# Mutating a minibinder against a RelE/ParE family toxin

The target was a type II toxin-antitoxin system RelE/ParE family toxin from unclassified Actinomycetota.

Target sequence: MEFTATPEFLEVYTILDDPTAECVDRAIRRVLVQPDSAWARQNRVVGELGSSWLIALRCHGHDLALYWRQVEAESVELLLLLRQ

Starting binder sequence: PAWGHRFTARLPLDPGESEETALAELRRDLRRLVPEFREFARRVWPNESAEERIARALRLYGARQ

Structure prediction before any mutation:
């Protein structure tokens, strides 16, 4: 599985504390292993550049949103990570 | 344009691999991208706030306000 990350995703990811980053890593792995799962595709969102998926995460009491999309059968983009 | 850039990694998926091992490999792959991102940010994002970047990303990729 190939994956890409945007600079906007990495800007947030790099400032997470270790427990939160580990929680996000588990979510990313679930997406990469089963990108067509109901969990990975729980919310569709639409922006100016098209559709993507949003996953609501709870990491150690913090609410996060992971935005991603599938580009090819074997390629995923990690678009944005937000604290809510 | 700065907003179109992507950092690429490859994670081999091994169905027999433990979750712990797979997470360690994923973390290593993500951490390898960090120096590349920091160099990109230094060169390309010198005058834009994080809030401006996030607002733009939401507009382009996913959420409308």
């Amino acid at each position: 599985m190939e994956f890409t990350a945007t600079p906007e995703f990495l800007e947030v990811y790099t400032i997470l504390d270790d427990p939160t980053a580990e929680c996000v890593d588990r979510a990313i792995r679930r997406v990469l292993v089963q990108p067509d799962s109901a969990w990975a595709r729980q919310n569709r969102v639409v922006g100016e550049l098209g559709s993507s998926w949003l996953i609501a995460l709870r990491c150690h009491g913090h609410d996060l949103a992971l935005y991603w999309r599938q580009v090819e059968a074997e390629s995923v983009e990690l678009l944005l990570l937000l604290r809510q | 344009p700065a907003w179109g850039h992507r950092f690429t990694a490859r994670l081999p998926l091994d169905p027999g691999e433990s979750e712990e091992t797979a997470l360690a490999e994923l973390r290593r792959d993500l951490r390898r991208l960090v120096p590349e991102f920091r160099e990109f940010a230094r060169r390309v994002w010198p005058n834009e706030s994080a809030e401006e970047r996030i607002a733009r990303a939401l507009r382009l990729y996913g959420a409308r306000q």

All structures and binding outcomes described here were computed rather than measured, and only experiments could confirm them.

## Round 1: L23R, R31K and G62F

Leu23, in the binder's first helix, lay against target Asp25, Arg26 and Arg29. Binder Arg31 grazed target Asp18 and Ala21, while the loop residue Gly62 skimmed target Val45, Val46, Gly47 and Tyr67.

The variant came out far behind the starting design in the prediction and was dropped. No reliable bound structure emerged, so contacts could not show which mutation was responsible.

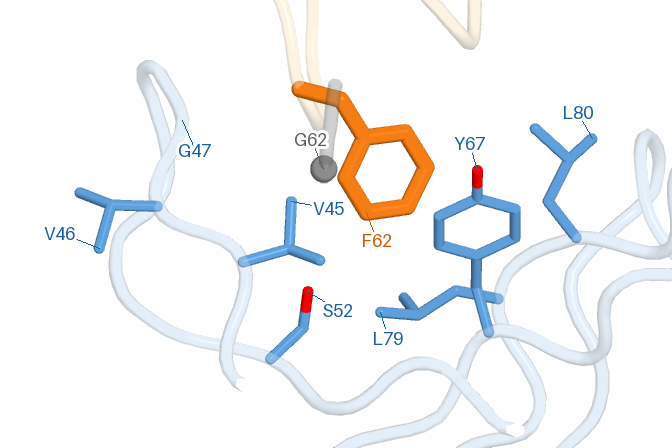
G62F near target Val45, Val46, Gly47 and Tyr67, with the old residue in gray, the new in orange and the target's in blue. Each close-up shows one of several predicted models, with close polar atoms joined by dashes; a bond that most other predictions lack is treated as absent in the text.

## Round 2: G4R, D29L and Y61H

Binder Gly4 had no lasting contact with the target, and Asp29, in the first helix, rested on target Phe3. Tyr61, in the second helix, touched target Thr6, Leu49 and Leu79 and made a backbone hydrogen bond to target Ser52.

Predicted binding was improved, and this became the best design so far. Arg4 found no stable partner, Leu29 stayed on target Phe3, and His61 kept target Ser52 and Leu79. Binder Leu33 also reached target Leu10. Leucine plausibly suited the aromatic ring better than a carboxylate, which is costly to remove from water, although no mutation was tested alone.

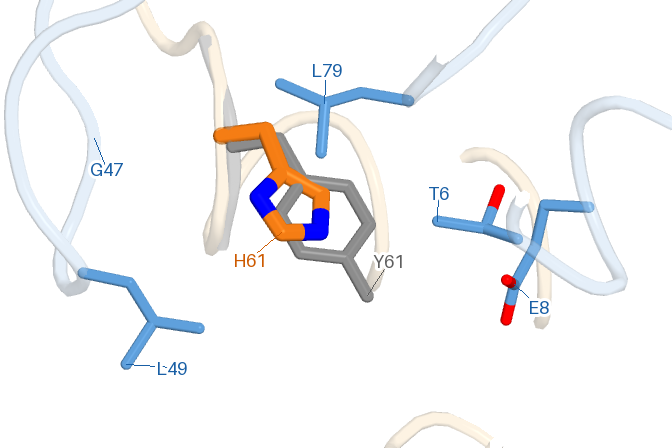
Y61H with target Thr6, Leu49 and Leu79.

## Round 3: F40V and A63K

Phe40, in the binder's first helix, leaned on target Pro7. The loop residue Ala63 shared a backbone hydrogen bond with target Val46.

Predicted binding was greatly reduced, and neither mutation was kept. Val40 lost hold of the target, Lys63 only brushed target Val45 and Tyr67, and contacts near the binder's N-terminus shifted. Valine was probably too short to reach the proline, and lysine may have been a poor match for its largely nonpolar neighbors.

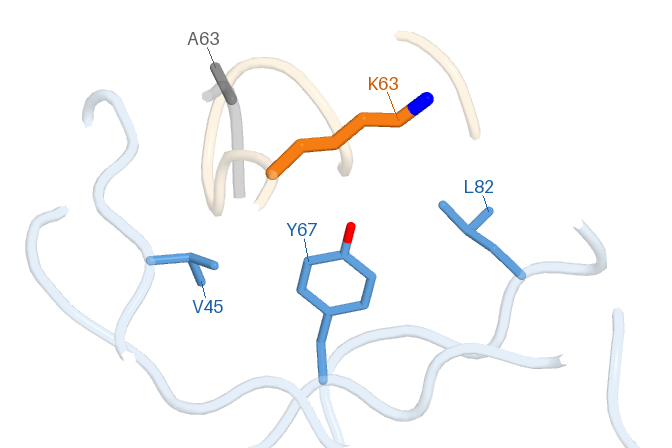
A63K near target Val45, Tyr67 and Leu82, with the old binder superimposed on the new pose.

## Round 4: R64P

Arg64, in the binder's C-terminal loop, made no persistent contact with the target.

Predicted binding was essentially unchanged, so arginine stayed. Pro64 made only glancing contact with target Val45, Leu54 and Tyr67, apparently too little to matter.

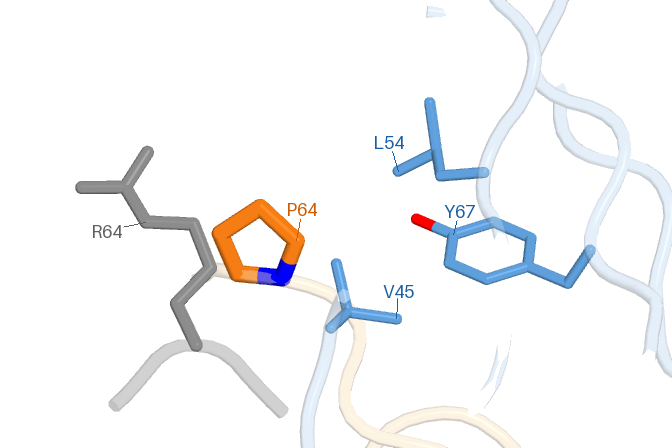
R64P near target Val45, Leu54 and Tyr67.

## Round 5: L29H

Binder Leu29, introduced in round 2, sat against target Phe3.

This single mutation put the design far behind in the prediction, and leucine was retained. His29 still touched the ring, while binder Trp3 and Arg6 lost some of their previous partners. The likely explanation was that a polar imidazole covered the hydrophobic phenylalanine less favorably than leucine did. A contact can survive even when its chemistry deteriorates.

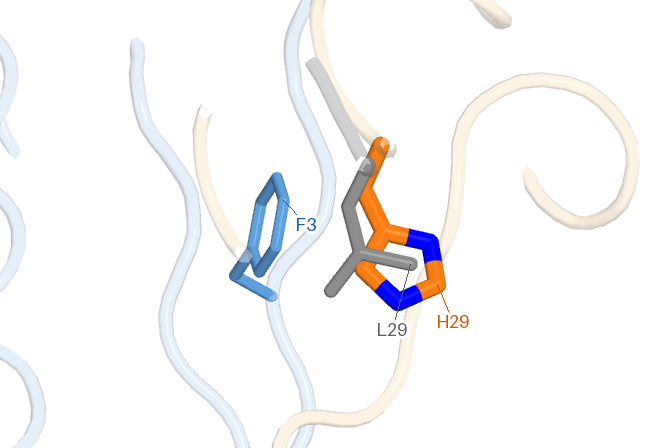
L29H beside target Phe3.

## Round 6: I54R

Ile54, in the binder's second helix, rested against target Leu82.

The variant came out ahead in the prediction and became the best design so far. Arg54 only grazed target Leu82. Binder Ala63 gained contact with target Tyr67, while binder Leu33, Leu58 and Arg59 gave up some packing. These changes did not readily explain the gain, though arginine generally suits a water-exposed helix better than β-branched isoleucine.

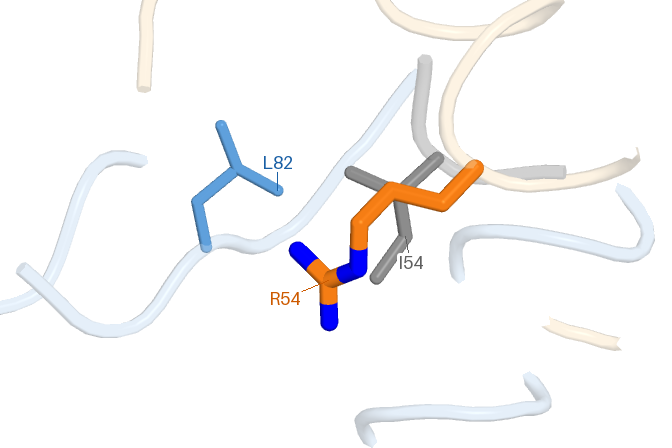
I54R beside target Leu82.

## Round 7: A50P and A63P

Ala50, in the binder's second helix, had no regular target partner, whereas Ala63 lay against target Tyr67.

With both prolines, predicted binding was reduced, and the alanines remained. Pro50 brushed target Glu11, Pro63 met target Val45 and Tyr67, and binder Ala22 lost target Arg29. Proline restricts the backbone and lacks an amide hydrogen, so strain at either site may have outweighed the added packing.

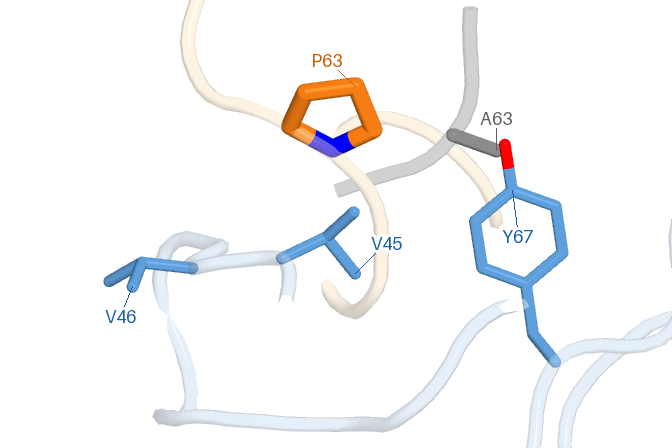
A63P near target Val45, Val46 and Tyr67, with the old binder superimposed on the new pose.

## Round 8: L11M and R56Y

Leu11, in the binder's strand, paired its backbone with target Met1 and touched target Leu32. Arg56, in the second helix, formed a salt bridge with target Glu8.

The pair came out behind in the prediction and was discarded. Met11 preserved the leucine's contacts and added target Phe3, but Tyr56 did not engage the target. The lost salt bridge was a plausible cause, although a cost from the more flexible methionine could not be excluded.

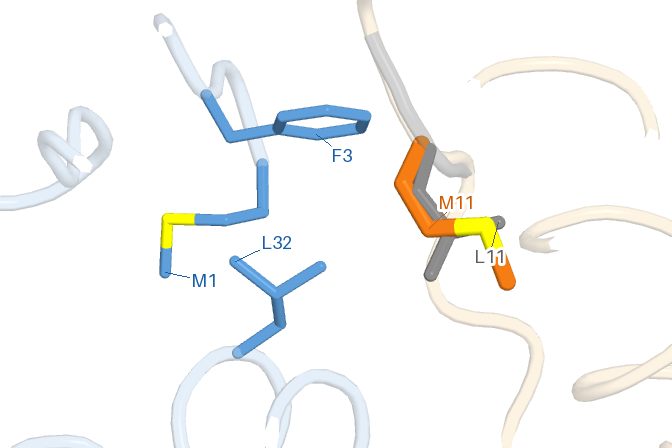
L11M with target Met1, Phe3 and Leu32.

## Round 9: A9E and R64Q

Ala9, in the binder's strand, lay against target Phe3 and hydrogen-bonded to its backbone. Binder Arg64 now lightly touched target Tyr67 and Leu82.

Predicted binding was reduced, so neither mutation was carried forward. Both new residues kept the old contacts, but binder Arg6 lost its salt bridge to target Glu77, and binder Arg4 approached the similarly charged target Arg69. These shifts, or the carboxylate placed beside target Phe3, may have caused the decline.

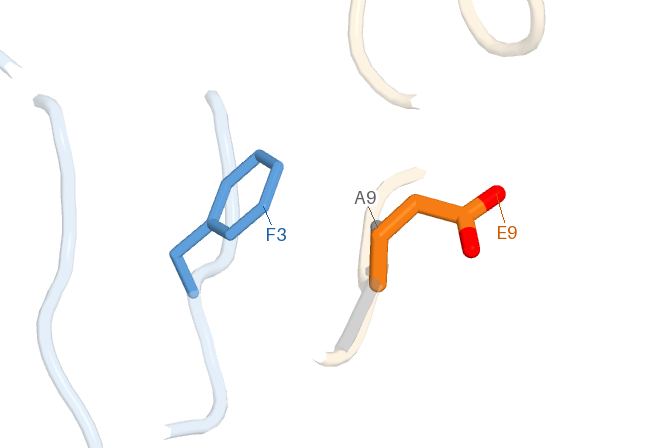
A9E beside target Phe3.

## Round 10: L33I, R56H and A63I

Binder Leu33 skimmed target Phe3 and Leu10. Binder Arg56 paired with target Glu8, and Ala63 rested on target Tyr67.

The prediction placed this variant far behind, and it was set aside. Ile33 sat more closely against the same partners, Ile63 stayed on the tyrosine, and His56 lost the salt bridge. Binder Arg59 also lost its backbone hydrogen bond to target Glu48. As in round 8, the result suggested that Arg56 mattered, but neither round isolated it.

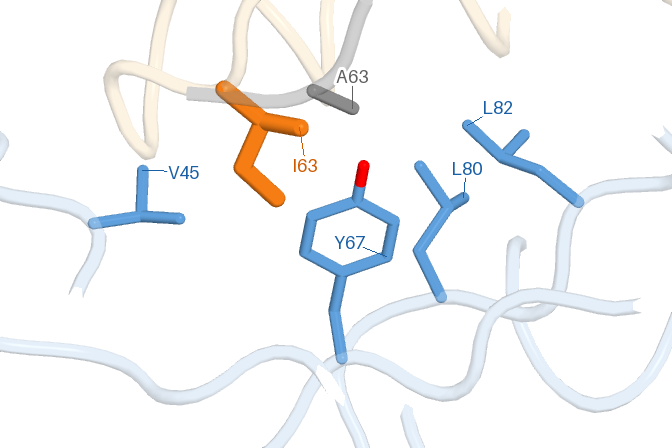
A63I with target Val45, Tyr67, Leu80 and Leu82.

## Round 11: L60S

Leu60, in the binder's second helix, made backbone hydrogen bonds with target Glu48 and Leu49, and its side chain nestled against the latter.

Predicted binding was sharply reduced, and leucine stayed. Ser60 kept the hydrogen bonds and still touched target Leu49, but binder Arg59 lost its salt bridge to target Glu48. Small, polar serine probably buried less of this target loop and may also have loosened the end of the helix.

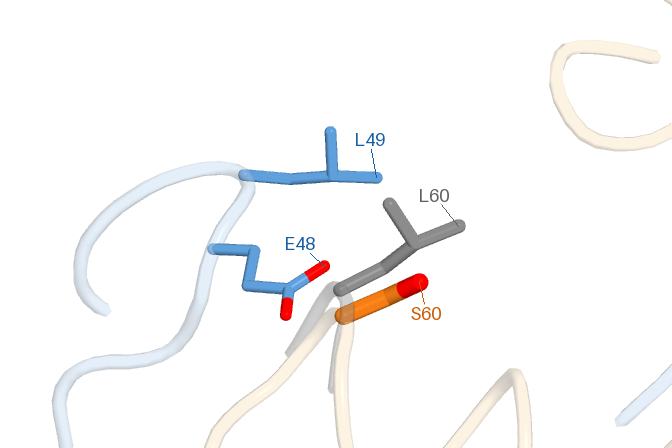
L60S beside target Glu48 and Leu49.

## Round 12: E51A

Glu51, in the binder's second helix, had no sustained contact with the target.

The variant came out about level in the prediction and was not adopted. Ala51 was equally uninvolved, consistent with a position outside the interface.

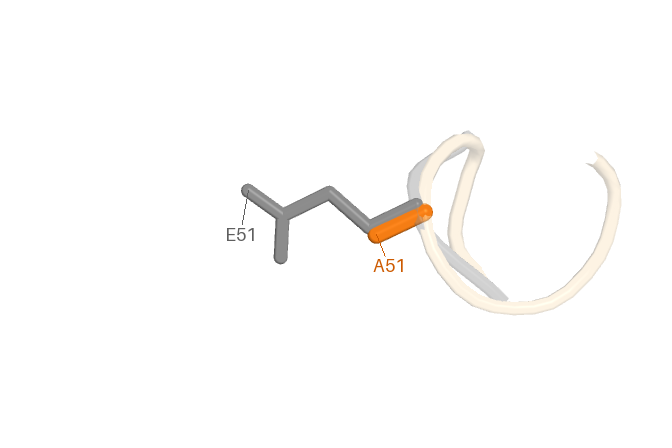
E51A, with no target residue near enough to be drawn.

## Round 13: P35A and R64P

Pro35 sat within the binder's first helix without engaging the target, and Arg64 brushed target Tyr67 and Leu82.

Predicted binding was improved, and both mutations joined the best design so far. Ala35 stayed off the interface and Pro64 grazed target Tyr67. Along the first helix, Leu33 gained target Leu10, Val34 gained target Tyr13, and Arg38 hydrogen-bonded to target Thr14, although binder Trp45 and Ala57 lost some packing.

Removing a proline may have let the helix settle against the target. The neutral result for R64P in round 4 fitted this reading, but it came from a design lacking I54R, so the credit remained uncertain.

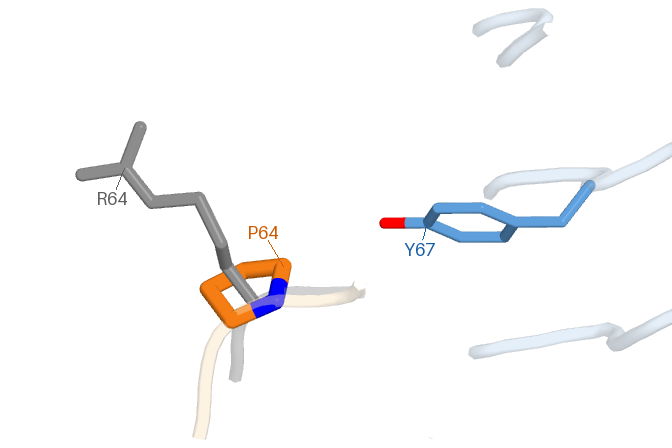
R64P beside target Tyr67.

## Round 14: W3H, R6K and R10H

Binder Trp3 lay on target Leu49. Binder Arg6 touched target Thr4 and Thr6 and formed a salt bridge with target Glu77, while Arg10 skimmed target Met1, Glu2 and Phe3.

Together the mutations came out far behind in the prediction, and none was kept. His3 left the leucine and only brushed target Glu8, while His10 settled on target Met1. Lys6 kept the salt bridge but lost the threonines and lay near the positive target Arg69. Lost packing and charge repulsion could both have contributed.

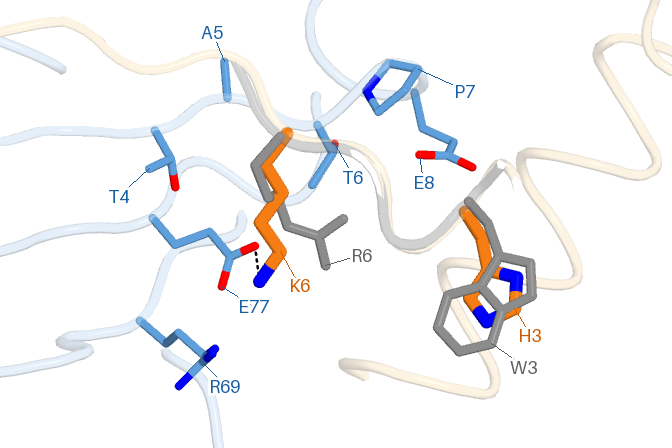
R6K and W3H with target Thr4, Thr6, Glu8, Arg69 and Glu77.

## Round 15: L23I

Binder Leu23 lay against target Asp25, Arg26 and Arg29.

The mutation left predicted binding about the same, and leucine was retained. Ile23 met the same residues, suggesting that either aliphatic shape could cover the nonpolar parts of these charged side chains.

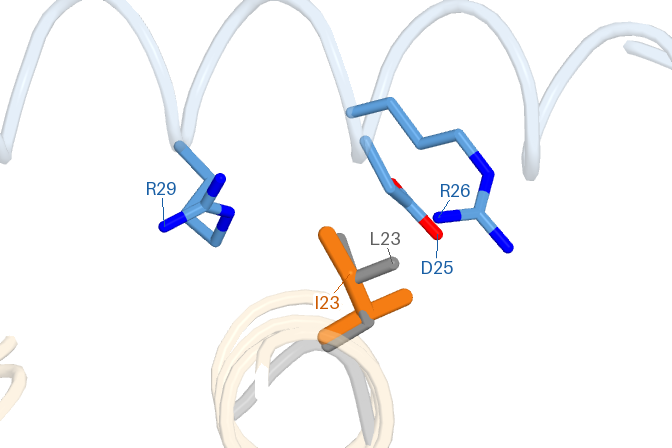
L23I with target Asp25, Arg26 and Arg29.

## Round 16: F40W

Binder Phe40 rested on target Pro7.

Tryptophan came out behind in the prediction and was not kept. Trp40 still touched the proline, but distant contacts shifted: binder Phe7, His61 and Ala63 lost packing, while binder Ala57 and Leu58 gained some. The larger ring may have nudged the binder into a less favorable fit.

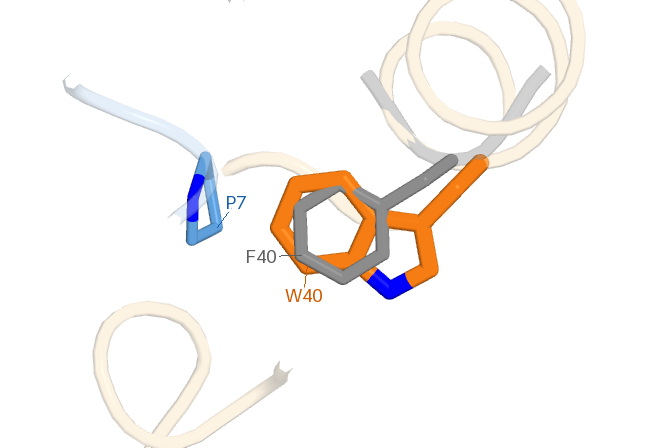
F40W beside target Pro7.

## Round 17: F7V and H61Y

Phe7, in the binder's strand, shared a backbone hydrogen bond with target Ala5 and covered target Thr6, Pro7 and Leu10. Binder His61 touched target Leu79 and Leu80, with its backbone bonded to target Ser52.

Predicted binding was greatly reduced, and both mutations were dropped. Val7 replaced the phenylalanine's contacts with only a backbone hydrogen bond to target Thr4. Tyr61 added target Leu49 and Tyr67 but lost the bond to the serine. Disruption of the strand was a likely cause, though restoring tyrosine may also have undone part of the gain from round 2.

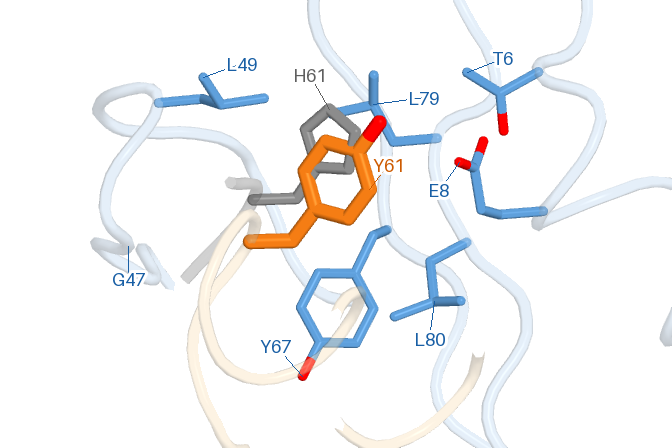
H61Y with target Leu49, Tyr67, Leu79 and Leu80.

## The design with G4R, D29L, P35A, I54R, Y61H and R64P

The best design overall came from round 13 and included the mutations from rounds 2 and 6. It came out far ahead of the starting design in the prediction, with a confidently modelled interface.

Final binder sequence: PAWRHRFTARLPLDPGESEETALAELRRLLRRLVAEFREFARRVWPNESAEERRARALRLHGAPQ

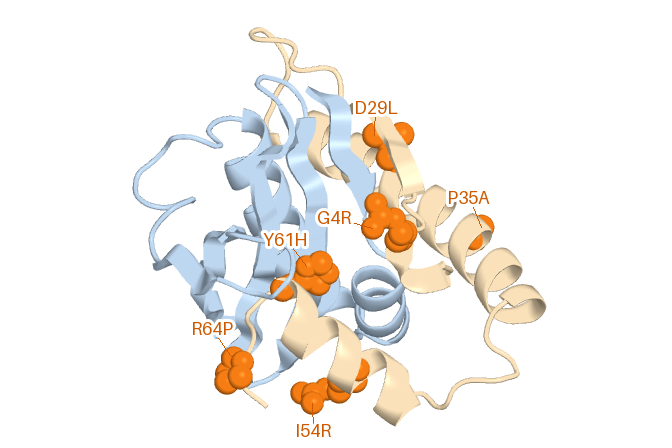
The final complex, with the target in pale blue, the binder in pale orange and side chains that differ from the start as orange spheres.

The predictions favored a binder strand whose positions 7, 9 and 11 paired with the backbone of target Ala5, Phe3 and Met1. They also favored nonpolar cover for target Phe3, supplied by binder Ala9, Leu26, Leu29, Leu30 and Leu33. Aromatic binder residues Phe7, Phe37, Phe40 and Trp45 surrounded target Pro7, while binder Trp3 and Leu60 covered target Leu49. Single mutations gave the clearest support for leucine at binder positions 29 and 60 and phenylalanine at 40.

Around this core, the favored design matched charges. Binder Arg6, Arg27, Arg53, Arg56 and Arg59 met target Glu77, Asp25, Glu11, Glu8 and Glu48, respectively, and binder Glu19 met target Arg29. Arginine was preferred to isoleucine at binder position 54, while L23I, E51A and R64P were each tolerated.

The predictions disfavored polar replacements for binder Leu29 and Leu60 and extra bulk at position 40. Less certainly, because the mutations came in groups, they argued against a charge at binder position 9, smaller side chains at 3, 7 and 40, the loss of Arg56, and proline within the first helix.